# A nanobody against an acyl-CoA thioesterase

The surface this nanobody covers, on an acyl-CoA thioesterase from Alphaproteobacteria, has two neighbouring parts: an aromatic patch on a short helix and the loop before it, and a strand with an exposed backbone edge. All structures and binding effects described here come from computation, and none has been measured in a laboratory.

Target sequence: MKHTGVMTFTVGWGDCSPSGAVFYPNYFRWFDAAMWNFFDQADWPLRAMEAEHGNVGLPLIETHVNFKRPCRLHDLLRLETSITAFARKTLDMSHTLFNGDKIAIEASDIRFWGVKHPDGSGRLKAALIPEKVVTYFSV

Starting nanobody: EVQLVESGGGLVQPGGSLRLSCAASGGTSSTYFSGWFRQAPGKEREFVAAINLTEGSRAYADSVKGRFTISADNSKNTAYLQMNSLKPEDTAVYYCAKADSSGHEDWGQGTLVTVSS

This is the structural model for those sequences.
Amino acid sequence: MKHTGVMTFTVGWGDCSPSGAVFYPNYFRWFDAAMWNFFDQADWPLRAMEAEHGNVGLPLIETHVNFKRPCRLHDLLRLETSITAFARKTLDMSHTLFNGDKIAIEASDIRFWGVKHPDGSGRLKAALIPEKVVTYFSV
Amino acid sequence: EVQLVESGGGLVQPGGSLRLSCAASGGTSSTYFSGWFRQAPGKEREFVAAINLTEGSRAYADSVKGRFTISADNSKNTAYLQMNSLKPEDTAVYYCAKADSSGHEDWGQGTLVTVSS
């Protein structure tokens, strides 16, 4: 595994609940953004794969999270993301969220290779990950 | 205003199981996430599990990995936490939380789970 995505951002009011702490669903929104950013930074943007492979995203199935420290308004965060494993229709990603010099969150995502469902509903279904994609990110 | 009511807490032996329910009532809800948090005596409230009600994705704290399962029944406006292989360390007041896309959180009153011989 050769690629690591990095996002750096400051917590804004739109990220927080009334308490001034990060509104907890936003951590998962950040993981999703980090997934998109990972492919951008690896010079193979996920959106560019739609025409060739039909991929429209990597929907989250499940994540396992270790919340070590809270994040609050104005904190400067650095989110590092990597692919850790491939299966046939899914991949695993890791996220480490740094708040300054300290780890705030560690997470392990399971995501599926999404294509449009043939029923026309707008739903996604899991499809086989193209071998070229697996080879590209495994070297 | 949405009201959240937890149920299903109680006393259970180590290794046992409980199923918590979180029923939502009152007002109009645009719930985006439903989740469970817990607070043991003398400790800060900690995240346990959440489900994204739009996409179906789930999140779990590492401490409950493989033992707890979150689910939801949208037709009943109810979220569930199935807790298996319970340990004394799981003893806490369990709080249901629902979050909407505007950043508003609603919290339940809590239900006590005690895991003890």

Residues are numbered sequentially along each chain, without an antibody numbering scheme. The target's aromatic patch comprises F23, Y24, P25 and F28, while its strand runs from I61 to F67, just after L60. The binder meets the patch mainly through CDR1 and CDR3, and hydrogen bonds to the strand backbone through R58, Y60 and D62. Each round makes swaps in the baseline, the best design so far, and is compared with it.

## Round 1

The swaps are D to V at position 100 and H to W at position 104, both in CDR3. Each original residue only grazes target F23. Predicted binding is greatly reduced, and the baseline stays. The variant has no reliable pose, so its contacts are unknown. Trading polar residues for hydrophobic ones may disturb the loop, but this round cannot separate the swaps.

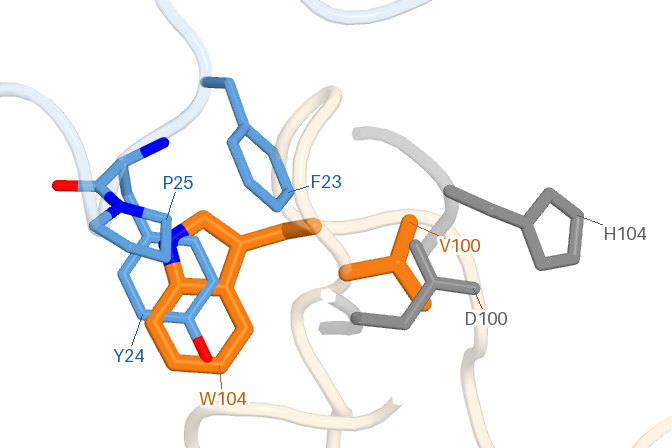
H104W and D100V near target F23, Y24 and P25, with the variant laid onto the earlier pose, old side chains gray, new ones orange and target residues blue. Here and below, any dashes link polar atoms that lie close in one sampled model; the text follows the consensus of the predictions, so the two can differ.

## Round 2

In CDR1, the swap is F to W at position 33, where phenylalanine rests against target Y24, P25 and F28. The variant is a better predicted binder and becomes the baseline. Tryptophan lies against P25 and F28. It gains no new partner, so the benefit may come from a broader ring covering this hydrophobic surface more fully.

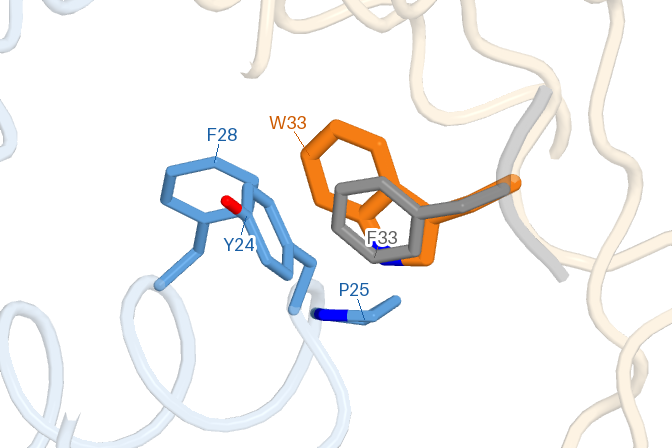
F33W with target Y24, P25 and F28.

## Round 3

Next comes S to D at position 57, a CDR2 residue that sits against target L60. This is computed to be strongly unfavorable and is dropped. No dependable pose emerges. A likely reason is the cost of stripping water from a carboxylate beside a leucine, which offers no compensating polar partner.

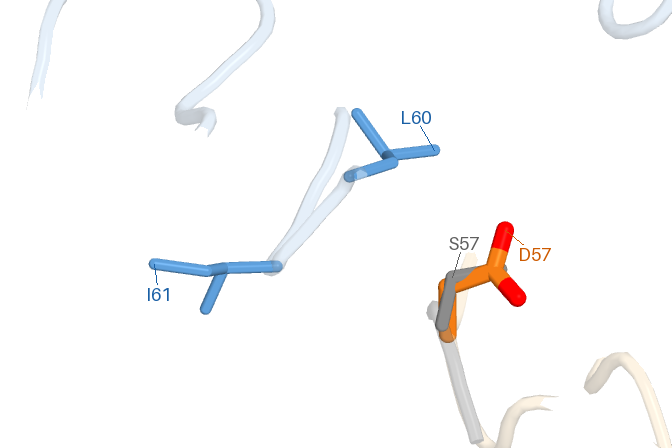
S57D with target L60 and I61.

## Round 4

This round pairs A to E at position 50 in CDR2 with G to A at position 103 in CDR3. The old residues lightly brush target F28 and F23, respectively. Predicted binding is reduced, so neither swap is kept. The nanobody adopts a different pose, with E50 forming a salt bridge to target R69 and A103 resting on target Y24. These new contacts apparently fail to compensate for leaving the earlier arrangement.

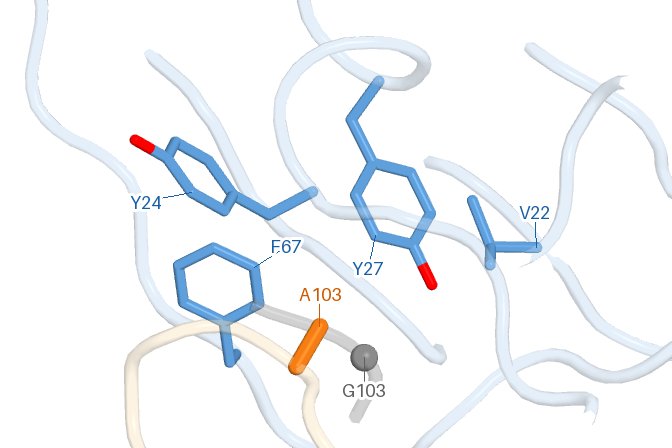
G103A with target V22, Y24, Y27 and F67, the old binder laid onto the new pose.

## Round 5

CDR3 receives A to N at position 99 and S to Y at position 101. A99 nestles against target F23, whereas S101 hardly reaches target R29. The result is a much poorer predicted binder, and the baseline holds. The variant cannot be placed with confidence. Asparagine may be too polar or large for the space beside F23, though the bulky tyrosine could also be responsible.

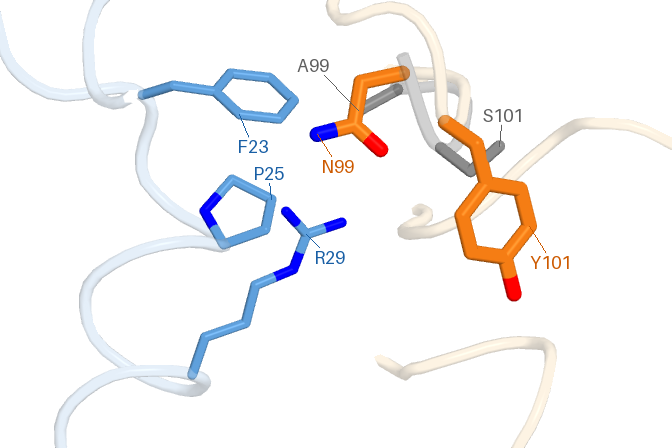
A99N and S101Y near target F23, P25 and R29, with the variant laid onto the earlier pose.

## Round 6

The swaps are A to L at position 59 in CDR2 and D to T at position 100 in CDR3. A59 lies against target F28, and D100 skims target F23. Predicted binding is sharply reduced, and both are discarded. No trustworthy pose results. Leucine could crowd F28 and pry the binder off the strand, but D100 is also lost, as in round 1, and may help shape CDR3.

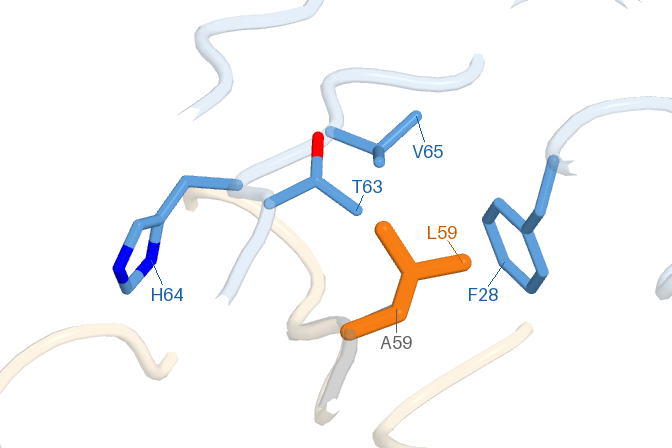
A59L near target F28, T63, H64 and V65, with the variant laid onto the earlier pose.

## Round 7

Here Y to S at position 32 in CDR1 accompanies S to A at position 57. In this baseline, Y32 makes only glancing contact with target R29, and S57 leans on target L60. Predicted binding is improved, and both swaps enter the baseline. S32 has no lasting target contact, while A57 stays against L60. A methyl group plausibly suits leucine better than a hydroxyl does, although either swap could contribute.

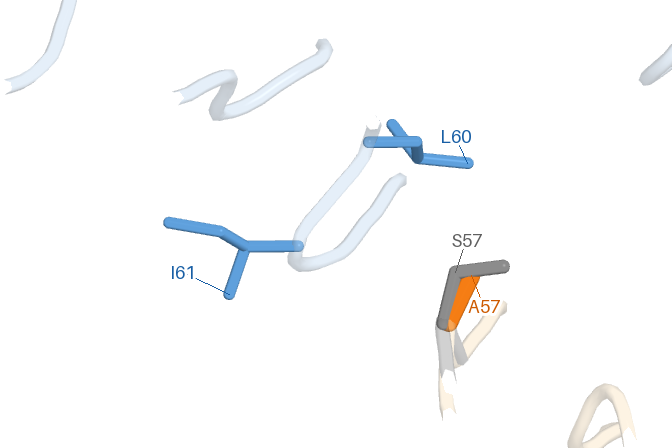
S57A with target L60 and I61.

## Round 8

H to W at position 104 now appears alone, replacing a histidine at the fringe of target F23. The swap is computed to be highly unfavorable and is left behind. Again there is no reliable pose. Tryptophan may be too large for this part of CDR3, and could by itself account for round 1, leaving the effect of V100 unresolved.

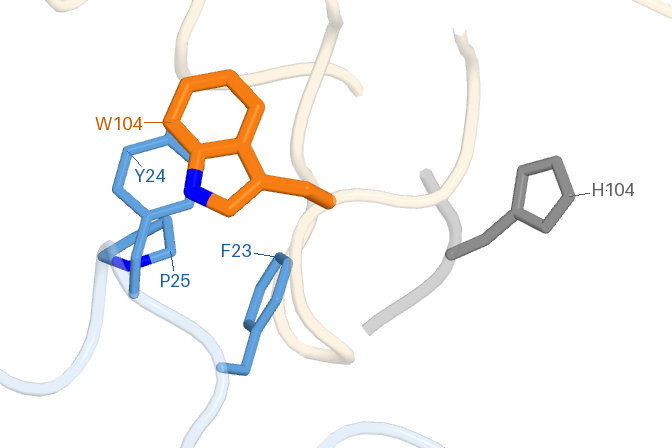
H104W near target F23, Y24 and P25, with the variant laid onto the earlier pose.

## Round 9

This round combines R to S at position 58 with G to Y at position 103. The backbone of R58 in CDR2 hydrogen bonds to that of target I61 and T63, and G103 just brushes target S17, P18 and F23. The variant is a far poorer predicted binder, so the baseline stands. Its placement is uncertain. Serine might support the strand pairing less well, or a rigid tyrosine ring might fit poorly beside F23.

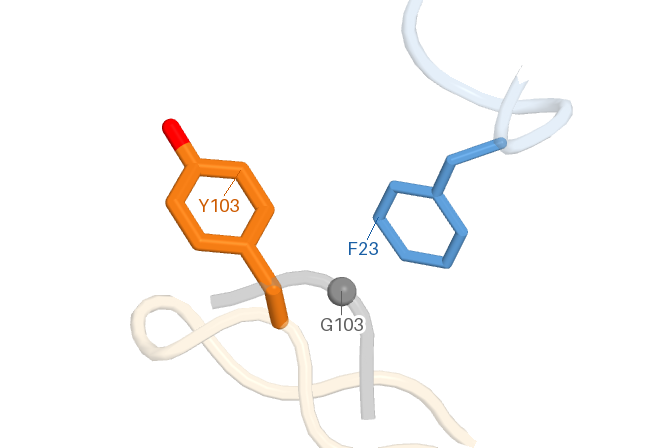
G103Y near target F23, with the variant laid onto the earlier pose.

## Round 10

The single swap is N to D at position 52, a CDR2 residue without a consistent target contact. Predicted binding is essentially unchanged, and the baseline keeps asparagine. Aspartate also stays clear of the target, which probably explains why a negative charge is tolerated here but not at position 57.

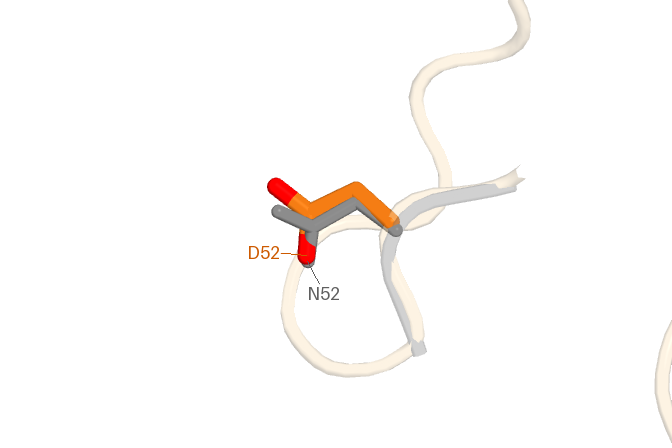
N52D, with no target residue close enough to be drawn.

## Round 11

The swaps are W to F at position 33 and A to S at position 57, both returning to starting residues. In the baseline, W33 covers target Y24, P25 and F28, and A57 meets target L60. Predicted binding is reduced, so W33 and A57 remain. F33 reaches only P25, while S57 touches L60 and I61. The shrunken aromatic contact agrees with round 2, though the serine's share cannot be separated.

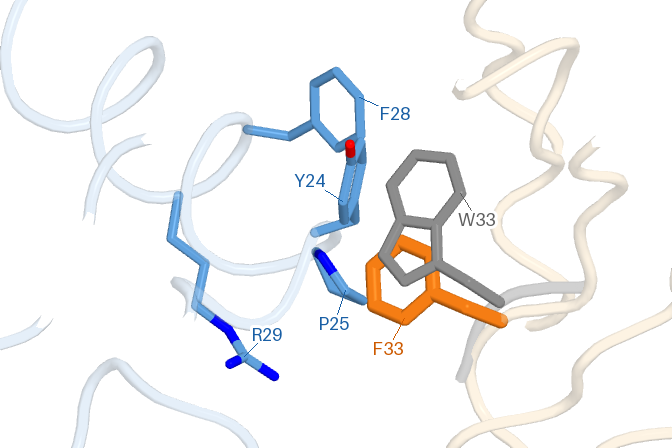
W33F with target Y24, P25, F28 and R29.

## Round 12

S to Y at position 32 comes with R to K at position 58. S32 has no persistent contact, and R58 pairs with the backbone of target I61 and T63. The pair is computed to be roughly neutral and is not adopted. Y32 settles against target P25, and K58 preserves the backbone hydrogen bonds. Unless the effects cancel, lysine can stand in for arginine and position 32 matters little.

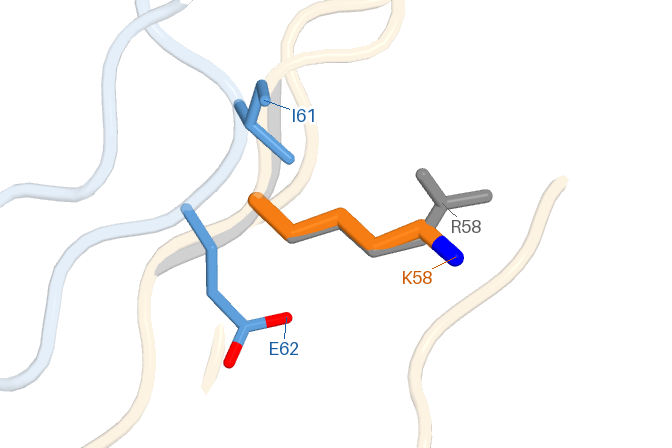
R58K with target I61 and E62.

## Round 13

The swaps are T to E at position 54 in CDR2 and G to Q at position 103. T54 makes no regular target contact, while G103 lies at the margin of target S17, P18 and F23. This variant is a better predicted binder and takes over as the baseline.

E54 remains away from the target. Q103 rests on target F23 and hydrogen bonds to N26 and the backbone of G14 and C16. Its flexible stem and amide tip seem to reach polar groups that alanine is too short for and tyrosine is ill shaped for. This makes Q103 the likelier source of the gain, though it is not tested alone.

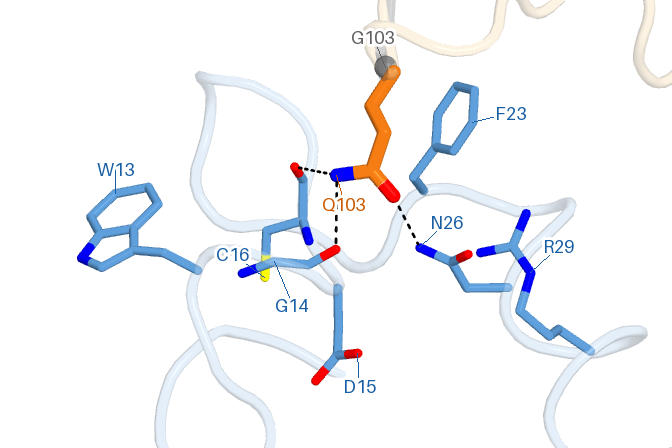
G103Q with target W13, G14, D15, C16, F23, N26 and R29.

## Round 14

This round joins S to N at position 34 in CDR1 with R to Y at position 58. S34 scarcely meets target Y24, and R58 bonds to the backbone of target I61 and T63. Predicted binding is greatly reduced, and the baseline is retained. No convincing pose is found. As in round 9, position 58 loses its long, positive side chain, which may matter near target E62, but N34 could also disturb CDR1.

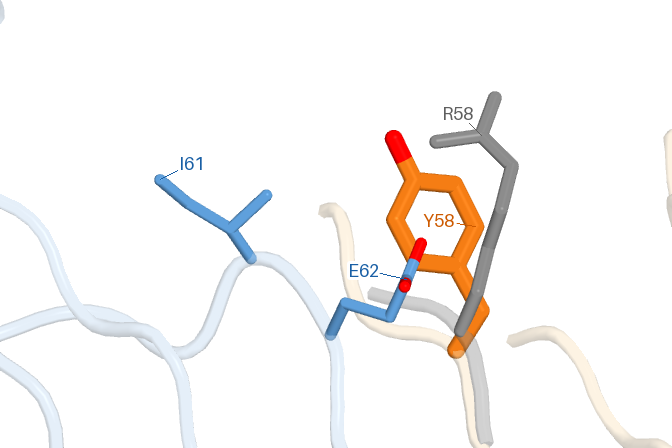
R58Y near target I61 and E62, with the variant laid onto the earlier pose.

## Round 15

CDR2 receives A to R at position 57 and A to V at position 59. These alanines sit against target L60 and F28, respectively. The combination is computed to be strongly unfavorable and is set aside. It yields no dependable pose. Echoing rounds 3 and 6, charge beside L60 or bulk beside F28 may disrupt the strand pairing between these positions.

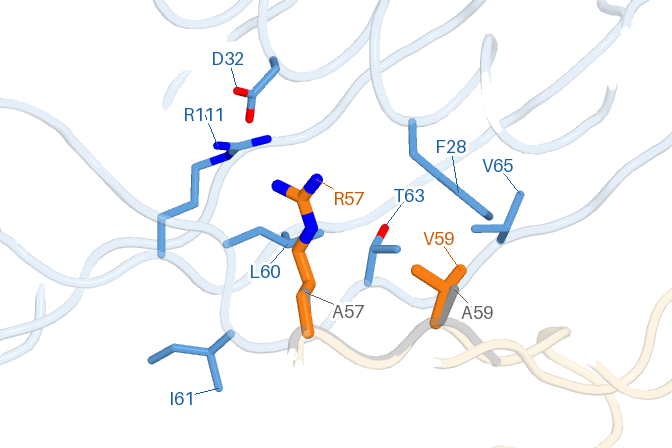
A59V and A57R near target F28, D32, L60, I61, T63, V65 and R111, with the variant laid onto the earlier pose.

## What this target wants from a binder

The best design comes from round 13 and carries S32, W33, E54, A57 and Q103. It is a far better predicted binder than the start, with a confidently modelled interface.

Final nanobody: EVQLVESGGGLVQPGGSLRLSCAASGGTSSTSWSGWFRQAPGKEREFVAAINLEEGARAYADSVKGRFTISADNSKNTAYLQMNSLKPEDTAVYYCAKADSSQHEDWGQGTLVTVSS

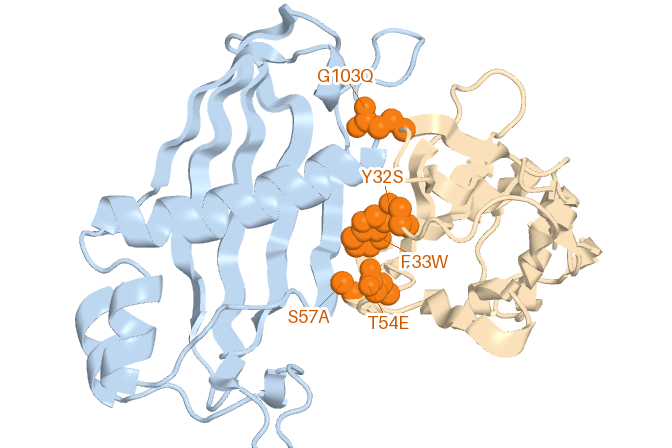
The final complex, with the target pale blue, the binder pale orange and side chains that differ from the start as orange spheres.

Along the target's strand, the modelled interface rests on backbone pairing from binder R58, Y60 and D62, with Y60 and K65 lying against target H64. The predictions favor a long, positive side chain at binder position 58, flanked by small, nonpolar alanines at 57 and 59 that face target L60 and F28.

On the aromatic patch, they favor tryptophan at binder position 33, alongside framework F37 and F47, which are never varied. In CDR3 they favor keeping a compact A99, with E105 also meeting target F23, and a glutamine at 103 that reaches the polar groups around target G14, C16 and N26. Binder positions 32 and 52 appear more forgiving.

The clearest things to avoid, according to the predictions, are aspartate at 57 and tryptophan at 104, each tested alone. Larger residues at 59 or 99, serine or tyrosine at 58, tyrosine at 103 and replacing D100 are also suspect, though the evidence comes only from paired swaps.